Side-chain changes in a minibinder designed against FlgN

Target, FlgN protein from Thalassospira (possibly a single domain): MTMTTEQMVIELKSVTYDLISLLERENQGMRAIPMQEYERFINDKTALCMRYEQLVTALRKHGDELKKLPTEIRAELRELQERFHDVADKNRIVLLAMRRTTDHIVKTIVDSIKKQAASDFSPYDKYGNAASAPISSYSKPQQQKSLSVSLNKTL

Starting binder, 68 residues: SLELAKMINRKAILAELSDLEKEYEKTPDKKTLALIRQAKIDLRGEEADDPLKGVVDRFFRELGEDPN

Co-folded model of the target and the binder:
Amino acid sequence: MTMTTEQMVIELKSVTYDLISLLERENQGMRAIPMQEYERFINDKTALCMRYEQLVTALRKHGDELKKLPTEIRAELRELQERFHDVADKNRIVLLAMRRTTDHIVKTIVDSIKKQAASDFSPYDKYGNAASAPISSYSKPQQQKSLSVSLNKTL
Amino acid sequence: SLELAKMINRKAILAELSDLEKEYEKTPDKKTLALIRQAKIDLRGEEADDPLKGVVDRFFRELGEDPN
């Protein structure tokens, strides 16, 4: 189906507003999105990103028509895209922070498992071995699970 | 820098987890084995490019040549 340049710009603005809203919510941290909702949140984010790319790719073929749009419309679109760029840059920082949290938790789990394995050979742990059971209490943070789902969808 | 000092070698952690998985497959401790397997899944799922960077940069190039 062939869209006009005006229709593509209208839809691009709508998608961009939706992306900004979604990214601002994610940038507020994992507490803003319940774990059960995060899979749907990531699916929505992925779909919006794909649609945004499709619209931008299509509009590249209509560059001459874009330049003929009224100055007010082009300025509004540019301003919206600058806001989107800023929000997306913040989102990248937030995602890196969540990745580092996951790395730390898993490293702690690995270290705990290695301590447990080593203590099976030591008489000293026979006296206080009950304190070395943090492994059974591992609770995956909501952020960590949600981040895993997002990365799987992107790959 | 602080960011470089906090970087974690994920390949090394995944290798350690794989070694632990082999060790715990031989034991009756199925809870620890499940934990190891879940941790591997979590780490593998976090390798991704930033899908937005290239898209935004391309669009600015298409808009940037305003004749006014």
């Amino acid at each position: 189906m062939t869209m006009t340049t005006e229709q593509m710009v209208i839809e691009l603005k709508s998608v961009t507003y939706d992306l900004i809203s979604l990214l601002e919510r994610e940038n507020q941290g994992m507490r803003a999105i319940p774990m059960q909702e995060y899979e749907r949140f990531i699916n929505d984010k992925t779909a919006l990103c794909m649609r945004y790319e499709q619209l931008v790719t299509a509009l590249r073929k209509h560059g001459d028509e874009l330049k003929k749009l009224p100055t007010e419309i082009r300025a509004e679109l540019r301003e919206l895209q600058e806001r989107f760029h800023d929000v997306a840059d913040k989102n990248r920082i937030v995602l890196l922070a969540m990745r580092r949290t996951t790395d730390h938790i898993v490293k702690t789990i690995v270290d705990s498992i290695k301590k447990q394995a080593a203590s099976d050979f030591s008489p000293y742990d026979k006296y206080g071995n009950a304190a070395s059971a943090p492994i059974s209490s591992y609770s995956k943070p909501q952020q960590q699970k949600s981040l895993s789902v997002s990365l799987n969808k992107t790959l | 820098s602080l960011e470089l000092a906090k970087m974690i070698n994920r390949k090394a952690i995944l290798a350690e987890l794989s070694d632990l998985e082999k060790e715990y497959e031989k034991t009756p401790d199925k809870k620890t084995l499940a934990l190891i397997r879940q941790a591997k899944i979590d780490l593998r799922g976090e390798e991704a490019d930033d899908p937005l960077k290239g898209v935004v940069d391309r669009f600015f190039r298409e808009l940037g040549e305003d004749p006014n």

In the starting complex, the binder's first and second helices lay along the target's Arg99 to Lys114 stretch. Its third helix covered a largely hydrophobic surface including target Leu12, Tyr52, Val56 and Phe84, with Arg60 at the edge. All structures and binding changes came from a computational model that scored predicted interfaces, and none was measured. Each candidate was built from and compared with the reference, the best design up to that point, initially the starting binder.

1. Glutamate in place of both Arg10 (helix 1) and Arg58 (helix 3) was inferior by the score. Binder Arg10 had formed a salt bridge with target Asp103, although it sat near target Arg99, and binder Arg58 had been close to target Arg60. The candidate could not be placed reliably on the target. Reversing the charges could have relieved both repulsions, but probably set an acid against Asp103.

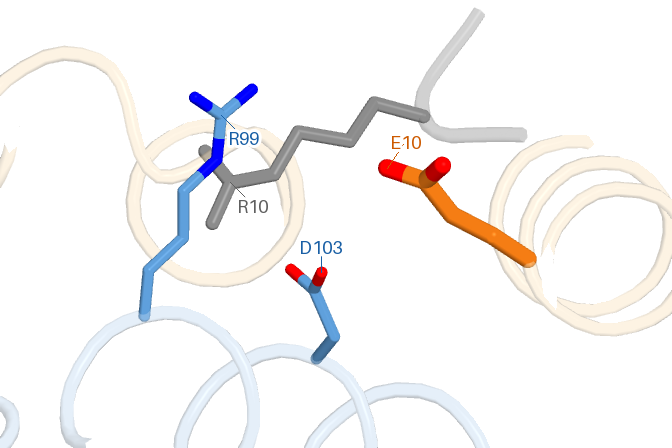
Glutamate in place of Arg10, overlaid on the earlier pose near target Arg99 and Asp103, with the old side chain gray, the new one orange and target residues blue. Only one of the repeated predictions is pictured each time, with dashes for its possible hydrogen bonds; the text goes by what most predictions agree on, which may be fewer bonds.

2. With lysine in place of Arg10 and arginine in place of Glu62 (helix 3), computed binding went down. No dependable binding arrangement emerged. Lysine kept the charge that had paired with target Asp103, whereas the new arginine turned the salt-bridge partner of target Arg60 into a like charge, a plausible cause of the decline.

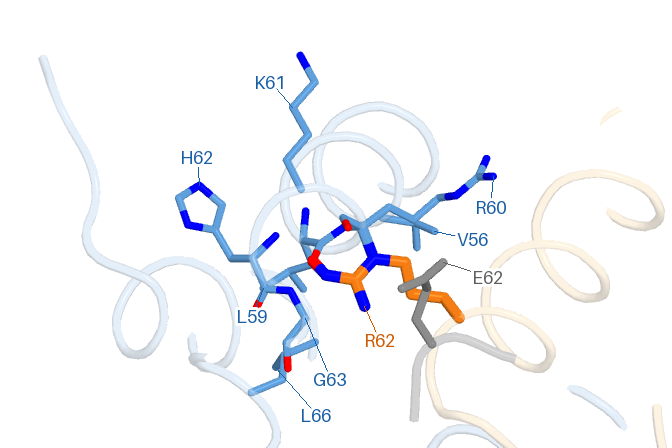
Arginine in place of Glu62, with target residues including Leu59, Arg60 and Lys61.

3. Leucine in place of Arg10, together with lysine in place of Glu62, was expected to reduce affinity. The binder's position was again uncertain. Leucine could not pair with target Asp103 and lysine would be expected to repel target Arg60, so either lost salt bridge might have been responsible.

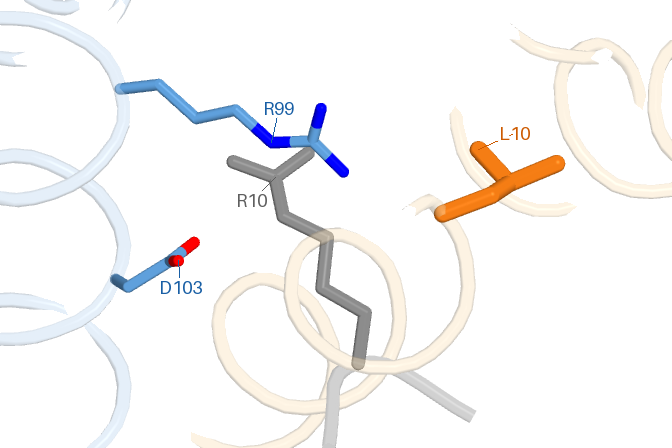
Leucine in place of Arg10, overlaid on the earlier pose beside target Arg99 and Asp103.

4. Asparagine in place of Asp42 and alanine in place of Gly45, both in helix 2, made a candidate superior by the score. The binder shifted. Its Asp42 had paired with target Lys140, whereas Asn42 lay against target Met98 and hydrogen-bonded to Thr102. Binder Gly45 had made a backbone hydrogen bond with target Asn152, whereas Ala45 touched target Tyr38 and Met98. Helix 1 exchanged target Val110 and Lys114 for Leu147, Ser150 and Thr154. A neutral amide and an added methyl group plausibly suited the nonpolar surroundings of Met98. Both changes entered the reference.

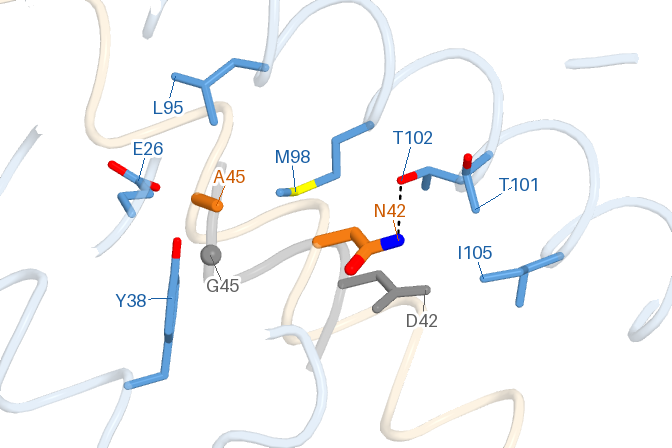
Asparagine in place of Asp42 and alanine in place of Gly45, with the old binder overlaid on the new pose near target Tyr38, Met98 and Thr102.

5. Glutamate in place of Asn42 and aspartate in place of Glu46, in helix 2, sent computed binding sharply down. Both original residues had hydrogen-bonded to target Thr102, and Glu46 had also paired with target Arg99. The candidate had no credible placement. A charge beside target Met98 may have been costly, and the shorter aspartate may have fallen short of its partners.

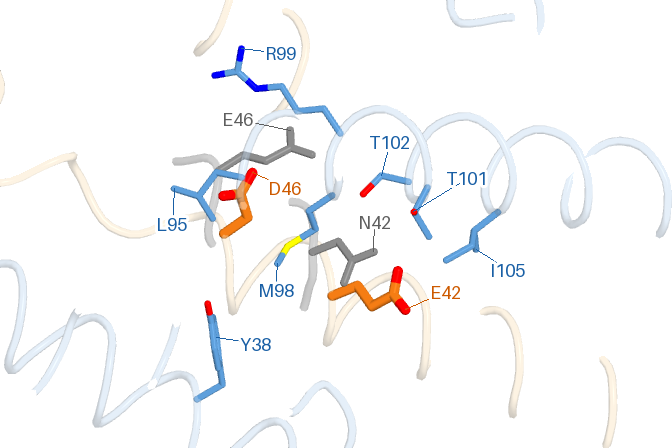
Glutamate in place of Asn42 and aspartate in place of Glu46, overlaid on the earlier pose near target Met98, Arg99 and Thr102.

6. Tyrosine in place of Arg37 (helix 2) and leucine in place of Glu62 were expected to reduce affinity. The arginine had lacked a stable partner, and the tyrosine only grazed target Met35. Leucine nestled against target Leu59, Arg60 and Leu66 but gave up the salt bridge to Arg60. As with the basic replacements at position 62, the result suggested that an acid was preferred there.

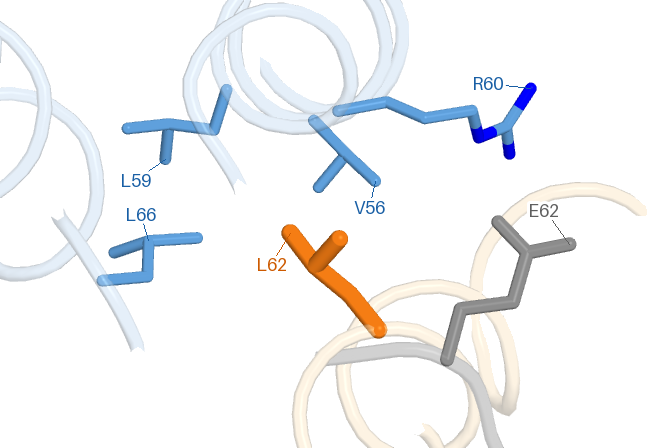
Leucine in place of Glu62, with target Val56, Leu59, Arg60 and Leu66.

7. The candidate with aspartate in place of Gln38 (helix 2) and glutamate in place of Lys53 (the loop after it) was far inferior by the score. The glutamine had brushed target Ile105 and the lysine had rested against target Arg92. The new complex was too uncertain to inspect, and those modest contacts did not explain so large a loss.

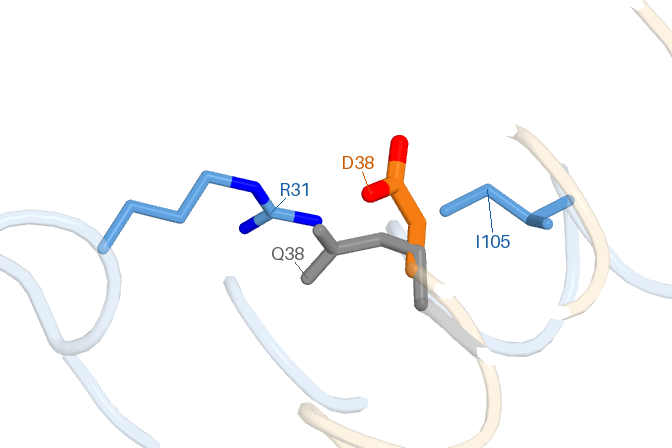
Aspartate in place of Gln38, with target Arg31 and Ile105.

8. Isoleucine in place of Leu35 (helix 2) and aspartate in place of Glu65 (the final loop) brought computed binding down. Leucine had fitted against target Ile105, Thr108 and Ile109, but after the binder moved, isoleucine met Ser148 instead. Aspartate turned a marginal contact with target Arg78 into a salt bridge. This apparently did not offset the lost hydrophobic packing and the helix 1 contacts that went with it.

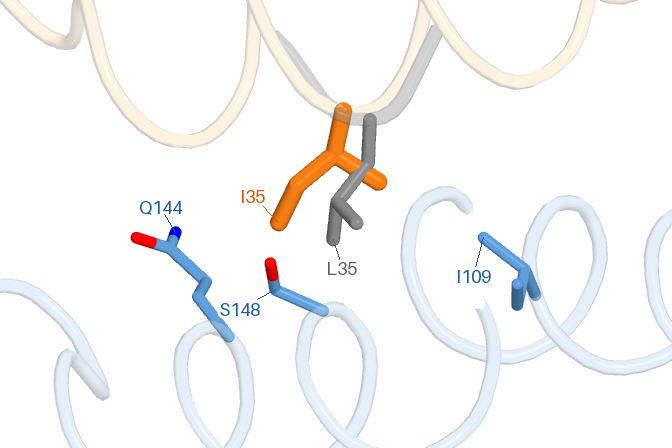
Isoleucine in place of Leu35, with the old binder overlaid on the new pose near target Ile109, Gln144 and Ser148.

9. Asparagine in place of Ile13 and isoleucine in place of Leu20, both in helix 1, left computed binding essentially unchanged, and the reference stayed. Position 13 lost its packing against target Leu151 and Thr154, while position 20 kept target Ile113 but lost Leu147. Binder Glu46 also lost its salt bridge to target Arg99. These contacts seemed to contribute little.

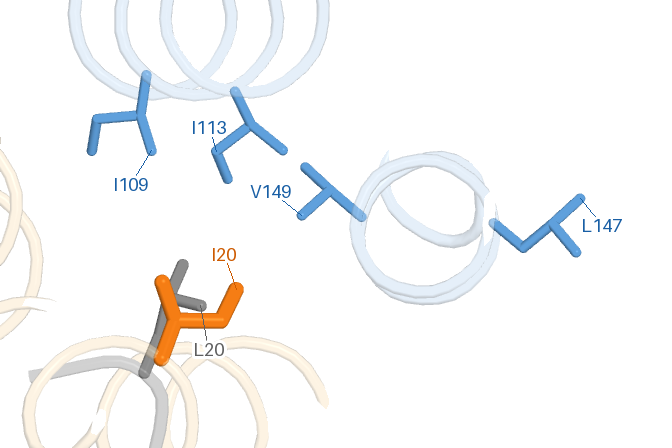
Isoleucine in place of Leu20, with target Ile109, Ile113, Leu147 and Val149.

10. Histidine in place of Arg44 (helix 2), with alanine in place of Pro67 (the final loop), was inferior by the score. Arginine had paired with target Glu39 and lain against Ile42, whereas histidine met Tyr38. Position 67 stayed peripheral, near target Arg74. Binder Asp49 took over from Glu46 in pairing with target Arg99. These exchanges did not point to a single cause.

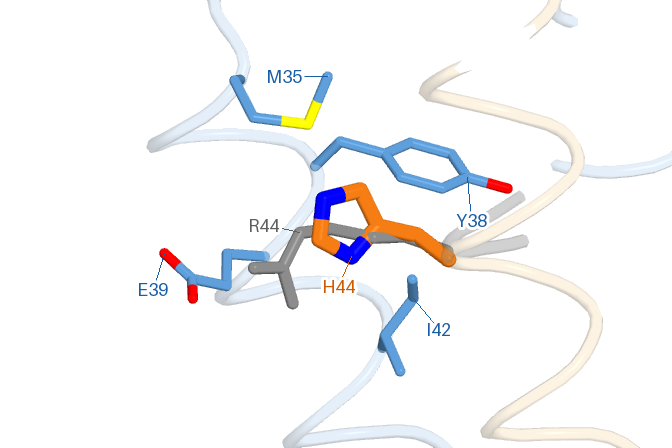
Histidine in place of Arg44, with target Met35, Tyr38, Glu39 and Ile42.

11. Methionine in place of Ile13, with isoleucine in place of Leu20, was not expected to alter affinity appreciably and was not retained. Methionine left target Leu151 and Thr154 and only skimmed Val106, while position 20 again kept just target Ile113. This face of helix 1 appeared tolerant of neutral replacements.

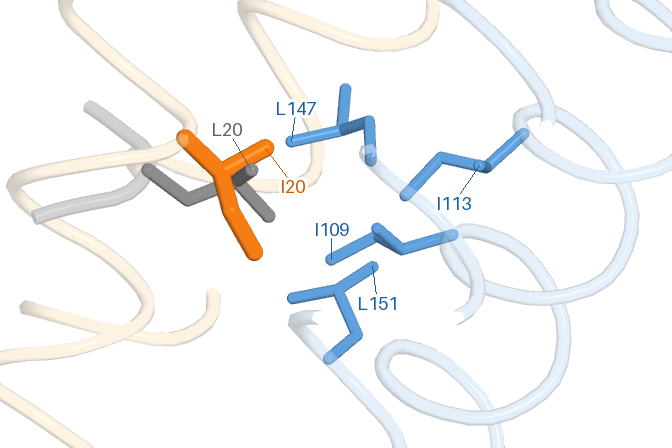
Isoleucine in place of Leu20, with target Ile109, Ile113, Leu147 and Leu151.

12. With threonine in place of Arg44 and glutamate in place of Asp57 (helix 3), the candidate was about level by the score, and the reference stayed. Threonine traded target Glu39 and Ile42 for Met35 and Tyr38. Glutamate turned a glancing contact with target His85 into a hydrogen bond involving the backbone. The salt bridges to target Glu39 and Arg99 both disappeared, so they were either dispensable or compensated for.

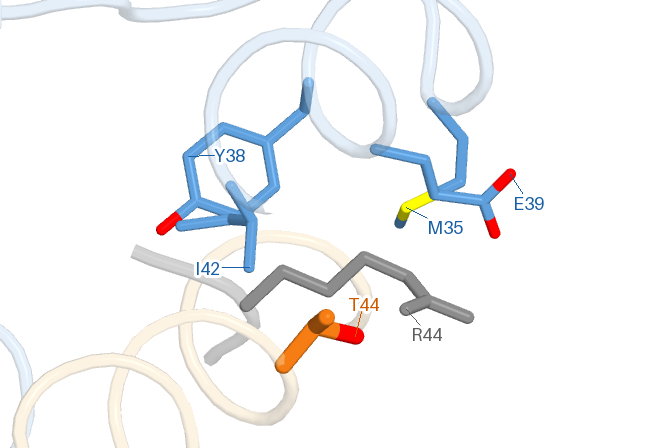
Threonine in place of Arg44, with target Met35, Tyr38, Glu39 and Ile42.

13. Phenylalanine in place of Ile41 (helix 2) and glutamine in place of Lys53 were expected to enhance affinity greatly. Isoleucine had reached target Met35 and Tyr38, whereas the ring settled among target Met30, Ile33, Tyr38, Phe41 and Ile42. Glutamine gave up the contact with target Arg92. Elsewhere, binder Gln38 gained a hydrogen bond to target Tyr38, and binder Ala45 a backbone hydrogen bond to target Lys45. Better filling of a hydrophobic pocket was a likely explanation, although removing a positive charge beside Arg92 may also have helped. This candidate became the reference.

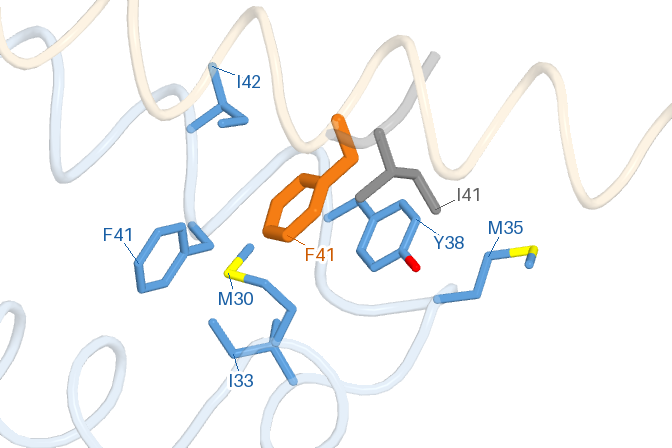
Phenylalanine in place of Ile41, with target Met30, Ile33, Met35, Tyr38, Phe41 and Ile42.

14. Serine in place of Glu23 (helix 1) and tryptophan in place of Phe59 (helix 3) drove computed binding far down. Position 23 hardly reached target Gln143 in either form. Phenylalanine had sat among target Leu12, Val56 and Gln81, but tryptophan lay against Tyr52 instead. The binder shifted, and its Phe41 lost target Phe41 and Ile42. The larger ring may not have fitted the original recess.

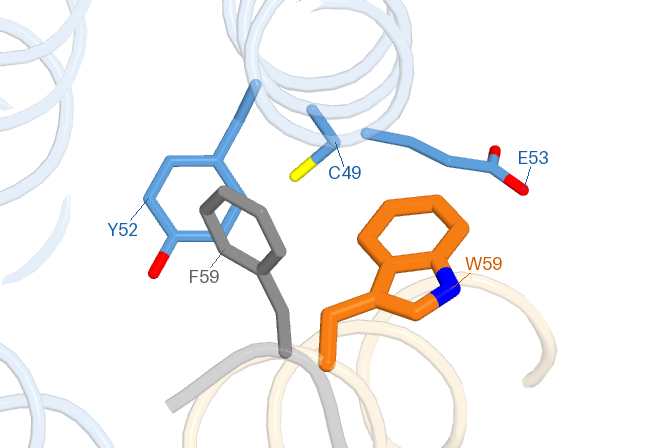
Tryptophan in place of Phe59, with the old binder overlaid on the new pose near target Cys49, Tyr52 and Glu53.

15. Methionine in place of Gln38 and valine in place of Ala39, in helix 2, were expected to reduce affinity substantially. Glutamine had hydrogen-bonded to target Tyr38 and touched Ile105, while methionine found no lasting partner. Valine pressed against target Val106 and Ile109, which alanine had only brushed. The binder moved and its Phe41 lost part of the pocket, perhaps through the extra bulk, the missing hydrogen bond or both.

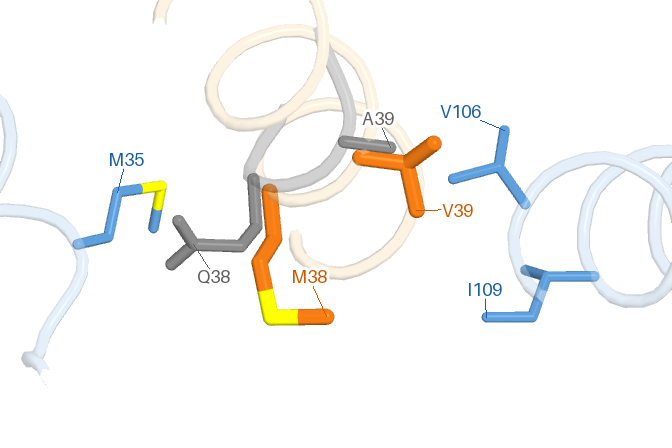
Methionine in place of Gln38 and valine in place of Ala39, with the old binder overlaid on the new pose near target Met35, Val106 and Ile109.

16. Glutamate in place of Ile13, with alanine in place of Leu52 (end of helix 2), was markedly inferior by the score. Glutamate lay against target Leu151, which isoleucine had scarcely touched in this reference. Leucine had packed against target Cys49 and Tyr52, whereas alanine only just reached Lys45 and Cys49. The binder shifted and its Phe41 again lost contacts. Shortening the leucine probably removed an anchor, though the new charge may have contributed.

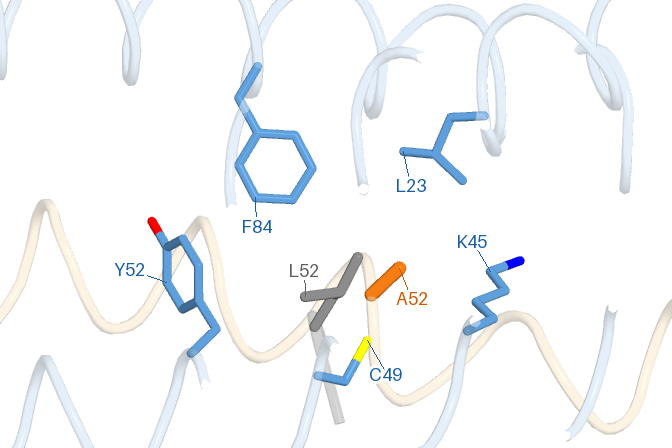
Alanine in place of Leu52, with target Leu23, Lys45, Cys49, Tyr52 and Phe84.

17. With aspartate in place of Phe41 and isoleucine in place of Asp66 (the final loop), computed binding went down. The ring's hydrophobic pocket was vacated, with aspartate touching only target Met35, and the binder shifted. Position 66, previously without a steady partner, gained contacts with target Arg74, Leu77 and Arg78. These apparently could not make up for a small, charged residue at position 41.

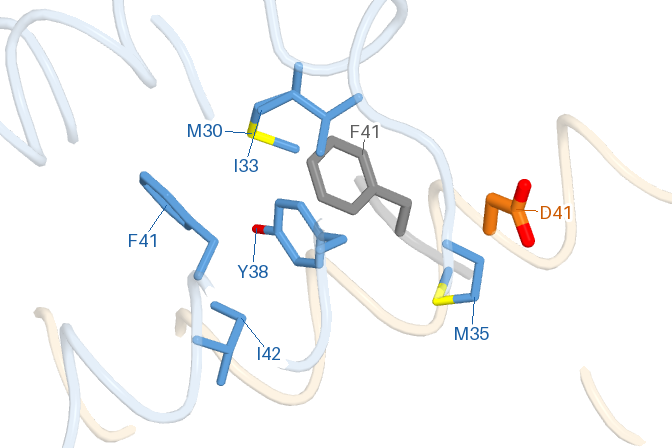
Aspartate in place of Phe41, with target Met30, Ile33, Met35, Tyr38, Phe41 and Ile42.

Candidate 13 was the best overall, far superior to the start by the score and with a confidently predicted interface. It carried phenylalanine in place of Ile41, asparagine in place of Asp42, alanine in place of Gly45 and glutamine in place of Lys53.

Final binder: SLELAKMINRKAILAELSDLEKEYEKTPDKKTLALIRQAKFNLRAEEADDPLQGVVDRFFRELGEDPN

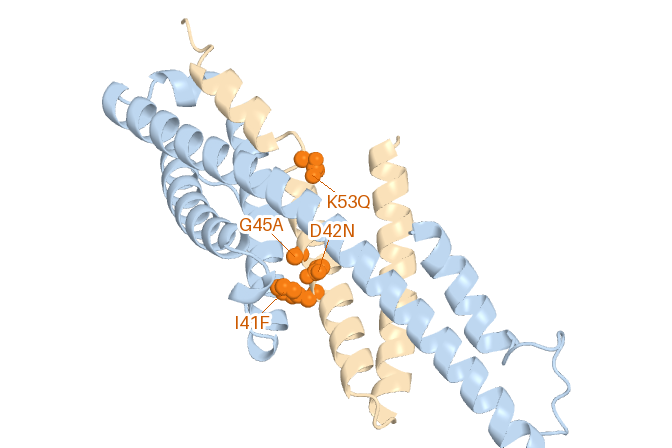
The whole final complex, with the target pale blue, the binder pale orange and the side chains that differ from the start as orange spheres.

Because every candidate combined two changes, preferences at single positions remained inferences. The predictions favored hydrophobic anchors of the appropriate size: binder Phe41 in the target pocket lined by Met30, Ile33, Tyr38, Phe41 and Ile42, binder Leu35 against target Ile105 and Ile109, binder Leu52 against target Cys49 and Tyr52, and binder Phe59 among target Leu12, Val56 and Gln81. Around these, they favored neutral amides at binder positions 38 and 42, hydrogen-bonding to target Tyr38 and Thr102, small alanines at 39 and 45, glutamine at 53, and an acid at 62 facing target Arg60. Binder positions 13 and 20 tolerated the neutral replacements tried. The predictions argued against acids at binder positions 38, 41 and 42, against losing the acid at 62, and against adding bulk at 39 or 59 or removing it at 52.